The starting design is a 94-residue minibinder aimed at an AlpA family transcriptional regulator from an unclassified Methylobacterium.

Target sequence, possibly a single domain of the protein: MSERQKLYCTATQVRRRYGGISEMGLWRWIHDGKIDFPKPDLIVNGRRLWSEETLDRFDARLSVKEAA

Starting binder: SKSESEIKEEIFKVIDEVYEEVKDEIGGLDAPLSPGIKRRIIRLFRIKLSKRLGKRVAREVVKELERLFEELTDLAMILDVVHNTALKIALAEQ

Folding the sequences together gives this model.
């Protein structure tokens, strides 16, 4: 976190990051309590945006579950 | 009676059905919707929610969507409202 470029991902970029899941797949991830994917950090002109920090935190949460 | 998990699955089925009917008329979940397309989506939810989850769930979801009509810019927002409202009402009926 020494360099803070605010890099945001659109829904399309998020879907690519996670193996090319569908739009409905991403929507289900957010609303399925088992996955609990983070909601967007920003909505700008109707576009949902997630920061890389938010996505990295989600990734880290999965890694902790794997180590247990 | 239905468990929370079973109710969620019925809600997801309705959502999938509506999405499949309108996906060729929209530019994606985040694409802005015209008022006409919004009204069509709300009508579809009324019909399909009534069938799968009952008239009370459908009525309360449609009421909430109509209350928020001007603020709902895309299908993703509509789906959020449908999911949260339908789940709340359906669980209260159990």
């Amino acid at each position: 976190m020494s360099e803070r470029q605010k890099l945001y991902c659109t829904a399309t970029q998020v879907r690519r990051r996670y193996g090319g899941i569908s739009e409905m797949g991403l929507w289900r991830w957010i609303h399925d309590g088992k996955i609990d994917f983070p909601k967007p950090d920003l909505i700008v002109n109707g576009r949902r945006l997630w920061s890389e920090e938010t996505l990295d935190r989600f990734d880290a949460r999965l890694s902790v579950k794997e180590a247990a | 009676s239905k468990s929370e998990s079973e109710i969620k699955e019925e809600i997801f089925k309705v959502i999938d059905e509506v999405y499949e009917e309108v996906k060729d008329e929209i530019g994606g979940l985040d694409a802005p919707l015209s008022p006409g397309i919004k009204r069509r989506i709300i009508r579809l939810f009324r019909i399909k929610l009534s069938k799968r989850l009952g008239k009370r769930v459908a009525r309360e979801v449609v009421k909430e969507l109509e209350r928020l009509f001007e603020e709902l810019t895309d299908l993703a927002m509509i789906l959020d409202v449908v999911h949260n409202t339908a789940l709340k009402i359906a669980l209260a009926e159990q």

Every structure here is predicted, and every binding outcome is inferred from those predictions, not measured.

The binder meets the target with two helices and a loop. In its first helix, Phe12 and Ile15 lie against target Trp27, Tyr19 rests on target Met24, and Asp16 forms a salt bridge with target Arg28. In its fourth helix, Leu79, Asp80 and His83 also gather around target Trp27. The loop sets Leu29 against target Glu23 and Met24 and pairs Asp30 with target Arg48. Each variant applies swaps to the binder, starting from the best design so far.

## Variant 1

Binder Leu29 touches target Glu23 and Met24. What does Leu29Phe do?

It is predicted to be neutral and is not kept. The ring preserves both contacts and reaches target Trp27, while target Met24 trades binder Leu79 for Ile15. Either hydrophobic side chain seems adequate.

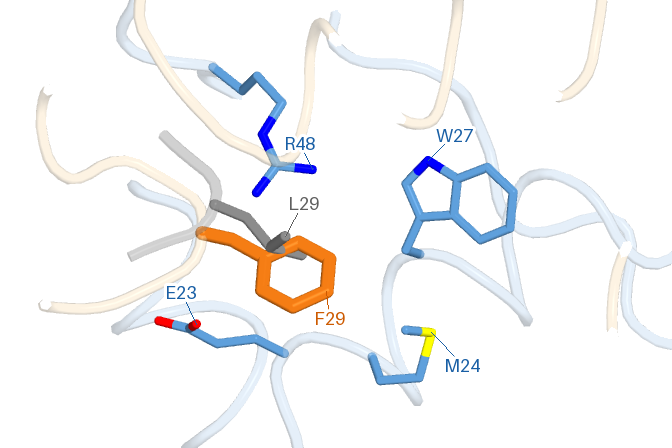
Leu29Phe is shown with the old side chain gray, the new one orange, and target Glu23, Met24, Trp27 and Arg48 blue. Dashes in these pictures mark polar contacts in a single prediction; only those that persist from model to model count as bonds in the text.

## Variant 2

Binder Phe12 lies against target Trp27 and Arg28, Leu29 against target Glu23 and Met24, and Asp30 pairs with target Arg48. How do Phe12Glu, Leu29Tyr and Asp30Gln fare?

Predicted binding is weaker, and the swaps are dropped. The binder cannot be placed reliably, so its contacts are unknown. Putting a charge beside the target's tryptophan and removing a salt bridge are both plausible costs.

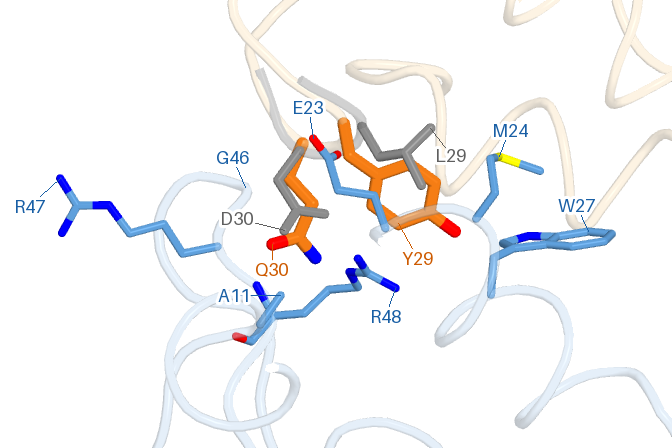
Leu29Tyr and Asp30Gln are overlaid on the earlier pose near target Glu23, Met24 and Arg48.

## Variant 3

Binder Ile15 touches target Trp27, Leu29 touches target Glu23 and Met24, and His83 touches target Trp27 and His31. What follows from Ile15Ala, Leu29Phe and His83Tyr?

The modelled interface improves greatly, and all three swaps are carried forward. Ala15 meets target Met24 and Trp27, Phe29 reaches target Trp27, and Tyr83 adds a hydrogen bond to the backbone of target His31. Target Arg28 switches its salt bridge from binder Asp16 to Glu9. Since Leu29Phe alone was neutral, the gain probably involves the other swaps, perhaps with alanine letting the helix settle closer.

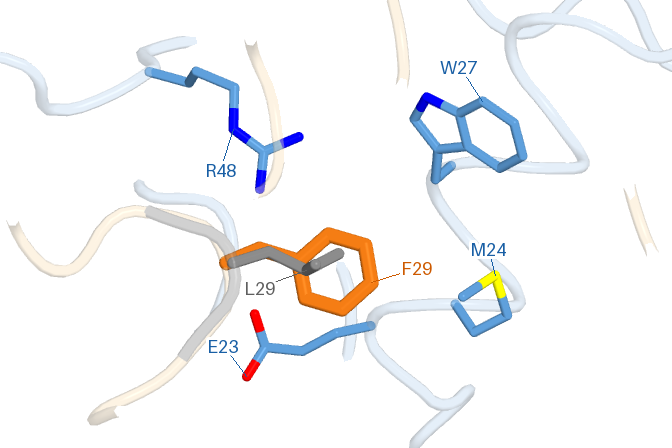
Leu29Phe appears beside target Glu23, Met24, Trp27 and Arg48.

## Variant 4

Binder Asp30 pairs with target Arg48, while Asp16 and Asp74 only graze target Met24 and Gly46, respectively. What happens with Asp16Glu, Asp30Leu and Asp74Ser?

The set is expected to reduce affinity and is discarded. Leu30 touches target Arg48 but cannot balance its charge. Binder Ala76 also leaves that arginine, and the Phe29 backbone loses its hydrogen bond to target Glu23. The missing polar interactions may explain the decline.

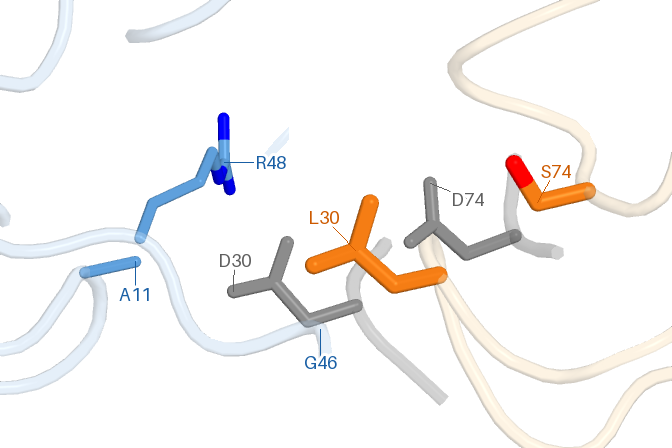
Asp30Leu and Asp74Ser are drawn with target Ala11, Gly46 and Arg48.

## Variant 5

Binder Phe12 now contacts target Trp27, Arg28 and His31, with Asp16 and Asp74 skimming target Met24 and Gly46. What is the effect of Phe12Tyr, Asp16Gln and Asp74Glu?

Predicted binding is about the same, and none is adopted. Tyr12 loses target His31, Gln16 stays marginal, and the longer Glu74 settles against target Gly46. Small gains and losses may cancel.

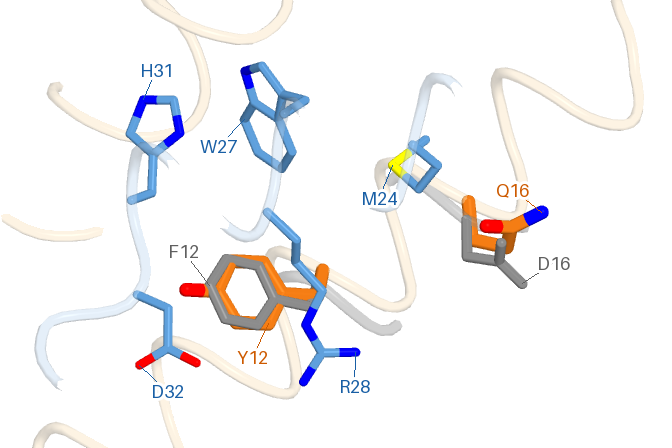
Phe12Tyr and Asp16Gln are shown near target Met24, Trp27, Arg28 and His31.

## Variant 6

Binder Tyr83 rests on target Trp27 and His31 and hydrogen bonds to the latter's backbone. How does Tyr83Asn compare?

It is predicted to impair binding, so Tyr83 stays. Asparagine touches both target residues but loses the hydrogen bond. A small amide probably also covers their rings less well than an aromatic side chain does.

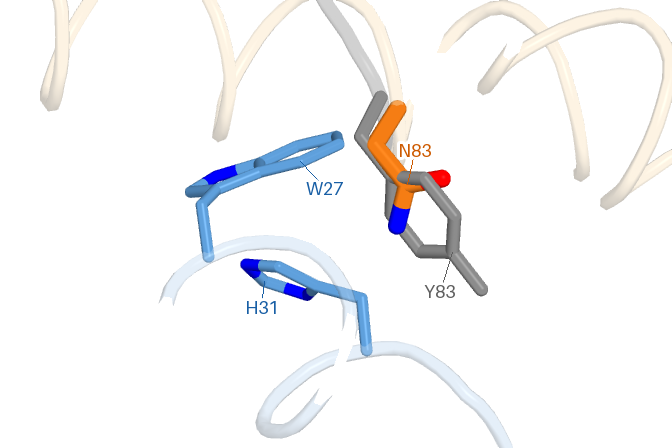
Tyr83Asn appears beside target Trp27 and His31.

## Variant 7

Binder Phe12 and Tyr83 both contact target Trp27 and His31, and Phe29 spans target Glu23, Met24 and Trp27. What do Phe12Tyr, Phe29Glu and Tyr83Phe do together?

The modelled interface deteriorates, and the variant is set aside. Glu29 leaves target Met24 and Trp27, hydrogen bonds to target Thr12 and pairs with target Arg15, but sits near the like charge of target Glu23. Neither Tyr12 nor Phe83 holds target His31. The new polar contacts apparently fail to repay the lost packing, though no single swap can be blamed.

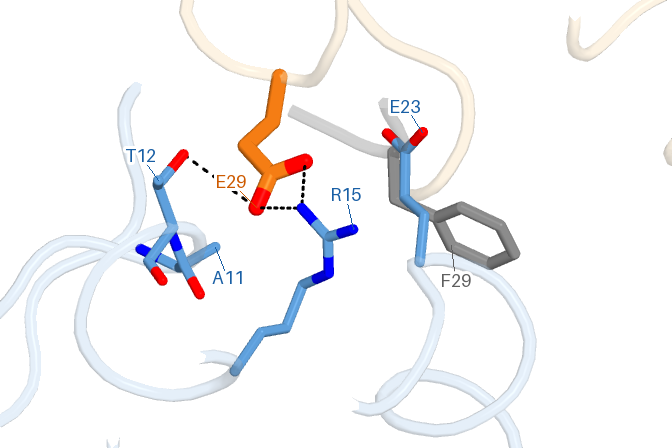
Phe29Glu is shown near target Ala11, Thr12, Arg15 and Glu23, with the old binder overlaid on the new pose.

## Variant 8

Binder Asp16 brushes target Met24, Gly28 brushes target Glu23, and Phe29 lies against both and target Trp27. What comes of Asp16Glu, Gly28Glu and Phe29Glu?

The combination is predicted to be deleterious and is not kept. Glu16 pairs with target Arg28, Glu28 finds no lasting partner, and Glu29 pairs with target Arg15 and Arg48, while binder Asp30 loses its salt bridge. Glu29 again gives up hydrophobic contacts and approaches target Glu23, which may outweigh the added charge pairs.

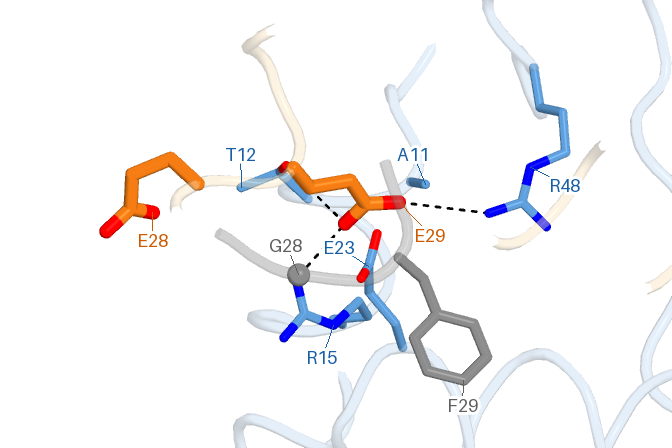
Phe29Glu and Gly28Glu are shown near target Arg15, Glu23 and Arg48, with the old binder overlaid on the new pose.

## Variant 9

Binder Glu9 pairs with target Arg28, Gly28 grazes target Glu23, and Leu79 leans on target Trp27. How do Glu9Asn, Gly28Ser and Leu79Ala fare?

Predicted binding is far weaker, so the best design so far stands. No dependable pose emerges. Asparagine cannot make the salt bridge and alanine offers the tryptophan little surface, and either loss could matter.

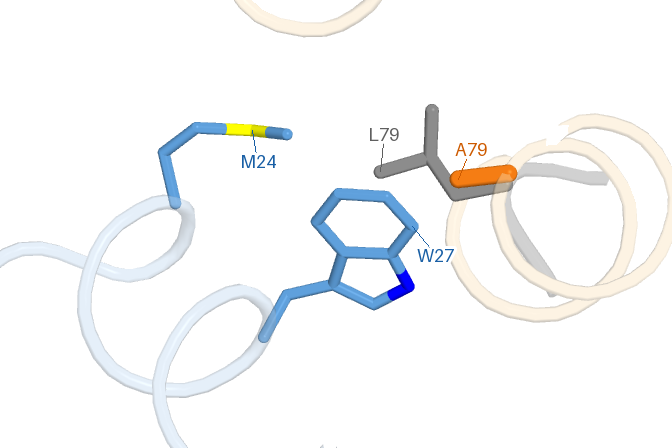
Leu79Ala is drawn with target Met24 and Trp27.

## Variant 10

Binder Glu9 bridges to target Arg28, while Leu79 and Tyr83 both touch target Trp27. What happens with Glu9Gly, Leu79Val and Tyr83Arg?

They are expected to reduce affinity sharply and are dropped. The binder's placement is again uncertain. Glycine and valine both suit helices poorly, and arginine replaces an aromatic ring with a flexible, charged chain, so several causes are possible.

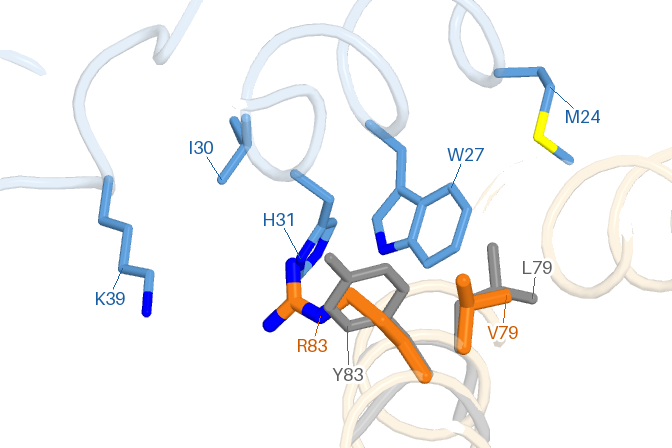
Tyr83Arg and Leu79Val are overlaid on the earlier pose near target Met24, Trp27, Ile30 and His31.

## Variant 11

Binder Phe12 sits among target Trp27, Arg28 and His31. What does Phe12Tyr do by itself?

It is predicted to impair binding severely, and Phe12 stays. Tyr12 loses target His31, and binder Ala76 loses target Arg48. The hydroxyl may fit poorly here, yet the same swap was part of a neutral set in variant 5. Its cost seems to depend on context, and the contacts do not explain its size.

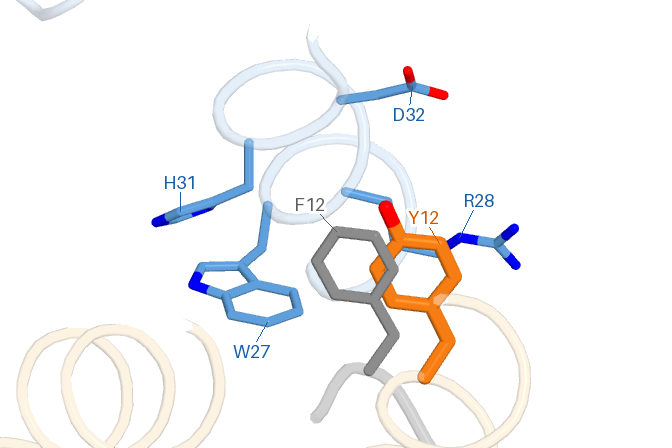
Phe12Tyr appears among target Trp27, Arg28, His31 and Asp32.

## Variant 12

Binder Phe29 covers target Glu23, Met24 and Trp27. What is the effect of the reversal Phe29Leu?

Expected affinity hardly changes, and Phe29 is retained. Leucine misses target Trp27 but keeps the other two contacts, and binder Tyr19 gains a hydrogen bond to target Glu23. As in variant 1, the ring seems dispensable.

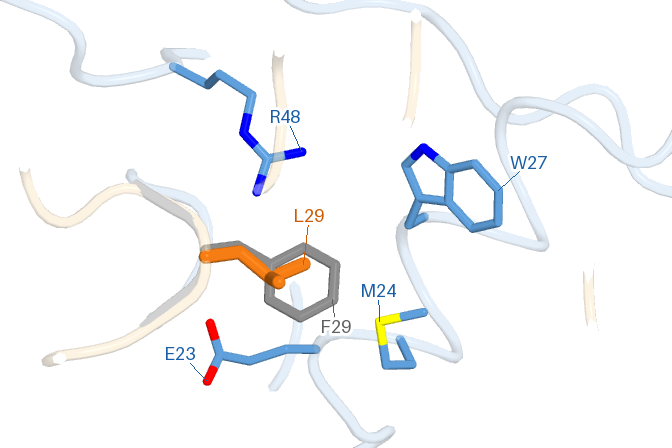
Phe29Leu is drawn with target Glu23, Met24, Trp27 and Arg48.

## Variant 13

Binder Ala76, in the fourth helix, touches target Arg48. How does Ala76Tyr fare?

This swap is predicted to improve binding and joins the best design so far. Tyr76 reaches target Trp27 as well as Arg48, and binder Asp74 gains a salt bridge to that arginine, although binder Phe29 loses the tryptophan. The ring probably fills space that alanine left empty.

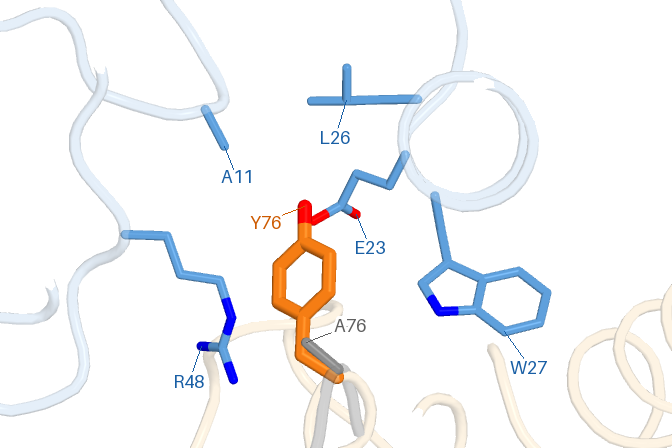
Ala76Tyr is shown near target Leu26, Trp27 and Arg48.

## Variant 14

Binder Ala15, Tyr19 and Phe29 all contact target Met24. What follows from Ala15Leu, Tyr19Arg and Phe29Ser?

The modelled interface deteriorates badly, and the swaps are discarded. Without a trustworthy pose, the cause is uncertain. Arginine and serine may strip the methionine of its hydrophobic cover, while leucine may crowd the space at position 15.

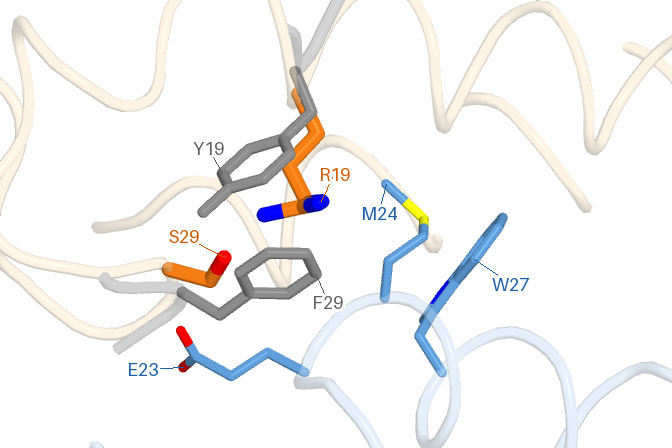
Phe29Ser and Tyr19Arg are overlaid on the earlier pose beside target Glu23, Met24 and Trp27.

## Variant 15

Binder Leu53, in the second helix, has no lasting contact with the target. What does Leu53Phe do?

It is predicted to be neutral and is not adopted. Phenylalanine makes no stable contact either, which likely explains the result.

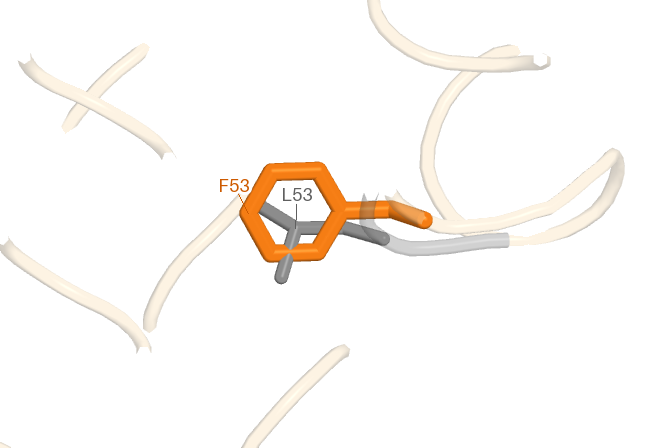
Leu53Phe is shown with no target residue near enough to draw.

## Variant 16

Binder Tyr76 lies against target Trp27 and Arg48, while Asp30 and Met77 only skim that arginine in this design. What comes of Asp30Ser, Tyr76Leu and Met77Gln?

Predicted binding holds roughly steady, and the best design so far is unchanged. Leu76 keeps target Arg48 but loses target Trp27, and binder Asp74 loses its salt bridge. Ser30 and Gln77 touch little or nothing. New contacts from binder Lys8 to the backbone of target His31, and from Phe12 to target Asp32, may compensate.

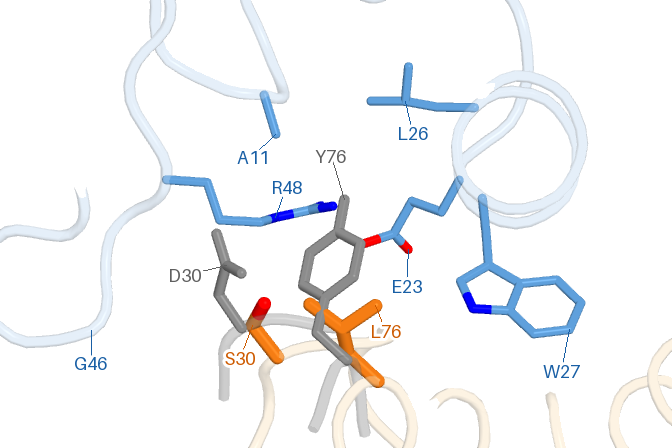
Tyr76Leu and Asp30Ser appear near target Glu23, Trp27, Gly46 and Arg48.

## Variant 17

Binder Lys8 just reaches target His31. What is the effect of Lys8Ser?

Affinity is expected to stay much the same, and Lys8 remains. Serine has no consistent target partner, suggesting that the lysine's glancing contact contributes little.

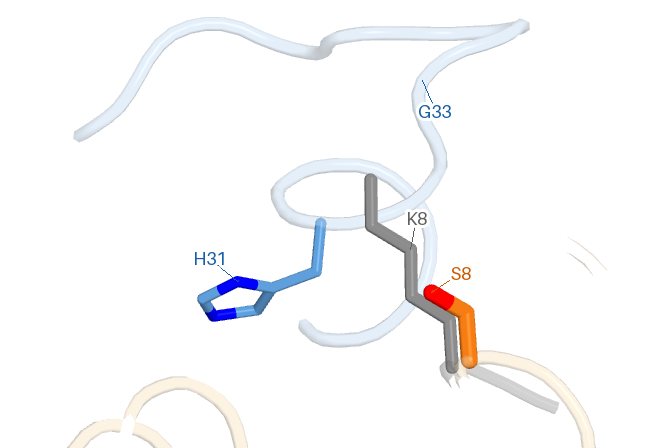
Lys8Ser is drawn with target His31 and Gly33.

## Variant 18

Binder Tyr76 contacts target Trp27 and Arg48. How does Tyr76Gln compare?

Predicted binding is weaker, so the swap is dropped. Gln76 keeps only target Arg48, and binder Asp74 loses its salt bridge, although Phe29 regains target Trp27. Leucine showed similar losses in the neutral variant 16, so either its greater hydrophobicity or the accompanying swaps may account for the difference.

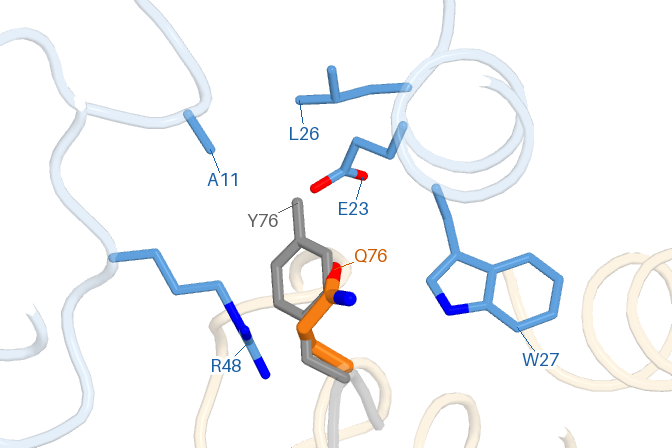
Tyr76Gln is shown near target Leu26, Trp27 and Arg48.

## Variant 19

Binder Ile47 has no stable target contact, Tyr76 touches target Trp27 and Arg48, and Tyr83 touches target Trp27 and His31. What happens with Ile47Arg, Tyr76Trp and Tyr83Phe?

Together they are expected to enhance affinity, and all are kept. Trp76 spreads across target Leu26, Trp27, Ile30, Arg48 and Trp50. Phe83 preserves the tyrosine's packing, binder Phe29 regains target Trp27, and binder Arg47 finds no steady partner. The broad indole ring on a largely hydrophobic patch is a plausible source of the gain, but no variant tests it alone.

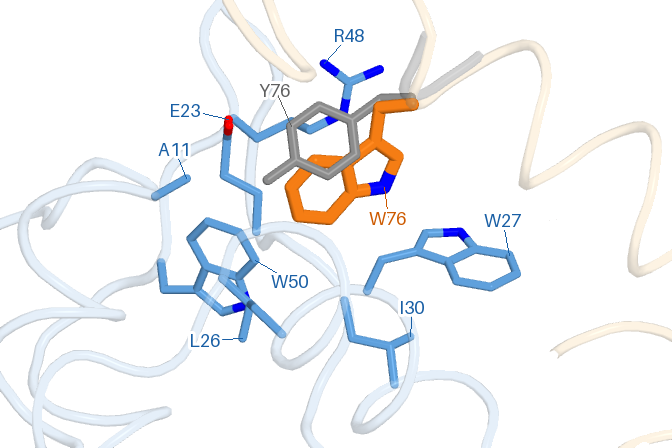
Tyr76Trp appears among target Leu26, Trp27, Ile30, Arg48 and Trp50.

## The final design

Variant 19 is the best overall, with far stronger predicted binding than the start and a confidently modelled interface. It carries Ile15Ala, Leu29Phe, Ile47Arg, Ala76Trp and His83Phe.

Final sequence: SKSESEIKEEIFKVADEVYEEVKDEIGGFDAPLSPGIKRRIIRLFRRKLSKRLGKRVAREVVKELERLFEELTDLWMILDVVFNTALKIALAEQ

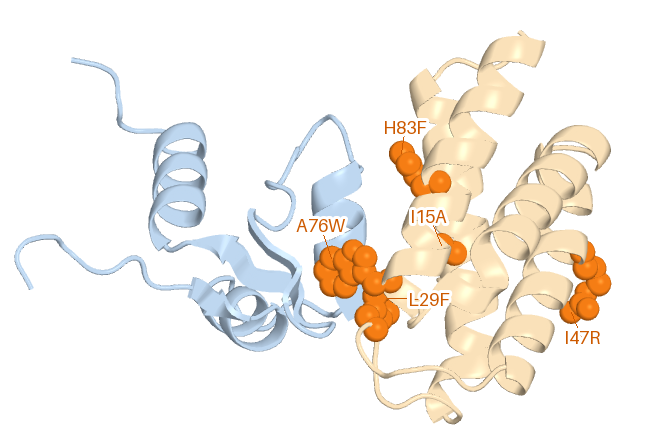
The final complex is shown with the target pale blue, the binder pale orange, and side chains that differ from the start as orange spheres.

## What this target wants

The predictions favor a binder that surrounds target Trp27 with hydrophobic side chains. At binder position 76 they favor a large aromatic ring: tyrosine outperforms alanine and glutamine, and tryptophan extends to target Leu26, Ile30 and Trp50. Phenylalanine at position 12 and tyrosine or phenylalanine at 83 cover target Trp27 and His31, with binder Leu79 also against the tryptophan. Around target Met24, the favored binder has a small Ala15, Tyr19, and either leucine or phenylalanine at 29.

Acidic binder residues complete the modelled interface. Glu9 pairs with target Arg28, Asp30 and Asp74 pair with target Arg48, and Asp80 hydrogen bonds to target Trp27 and His31. None was changed alone, so their individual worth is uncertain. Binder positions 8 and 53 tolerate the swaps tried.

The predictions disfavor polar amides at 76 and 83, and tyrosine at 12 is risky. They also disfavor the combinations that put glutamate or serine at 29, put a charge at 12, 19 or 83, or shrink Leu79 while removing Glu9. Where variants gain salt bridges at the expense of hydrophobic packing at position 29, predicted binding is weaker.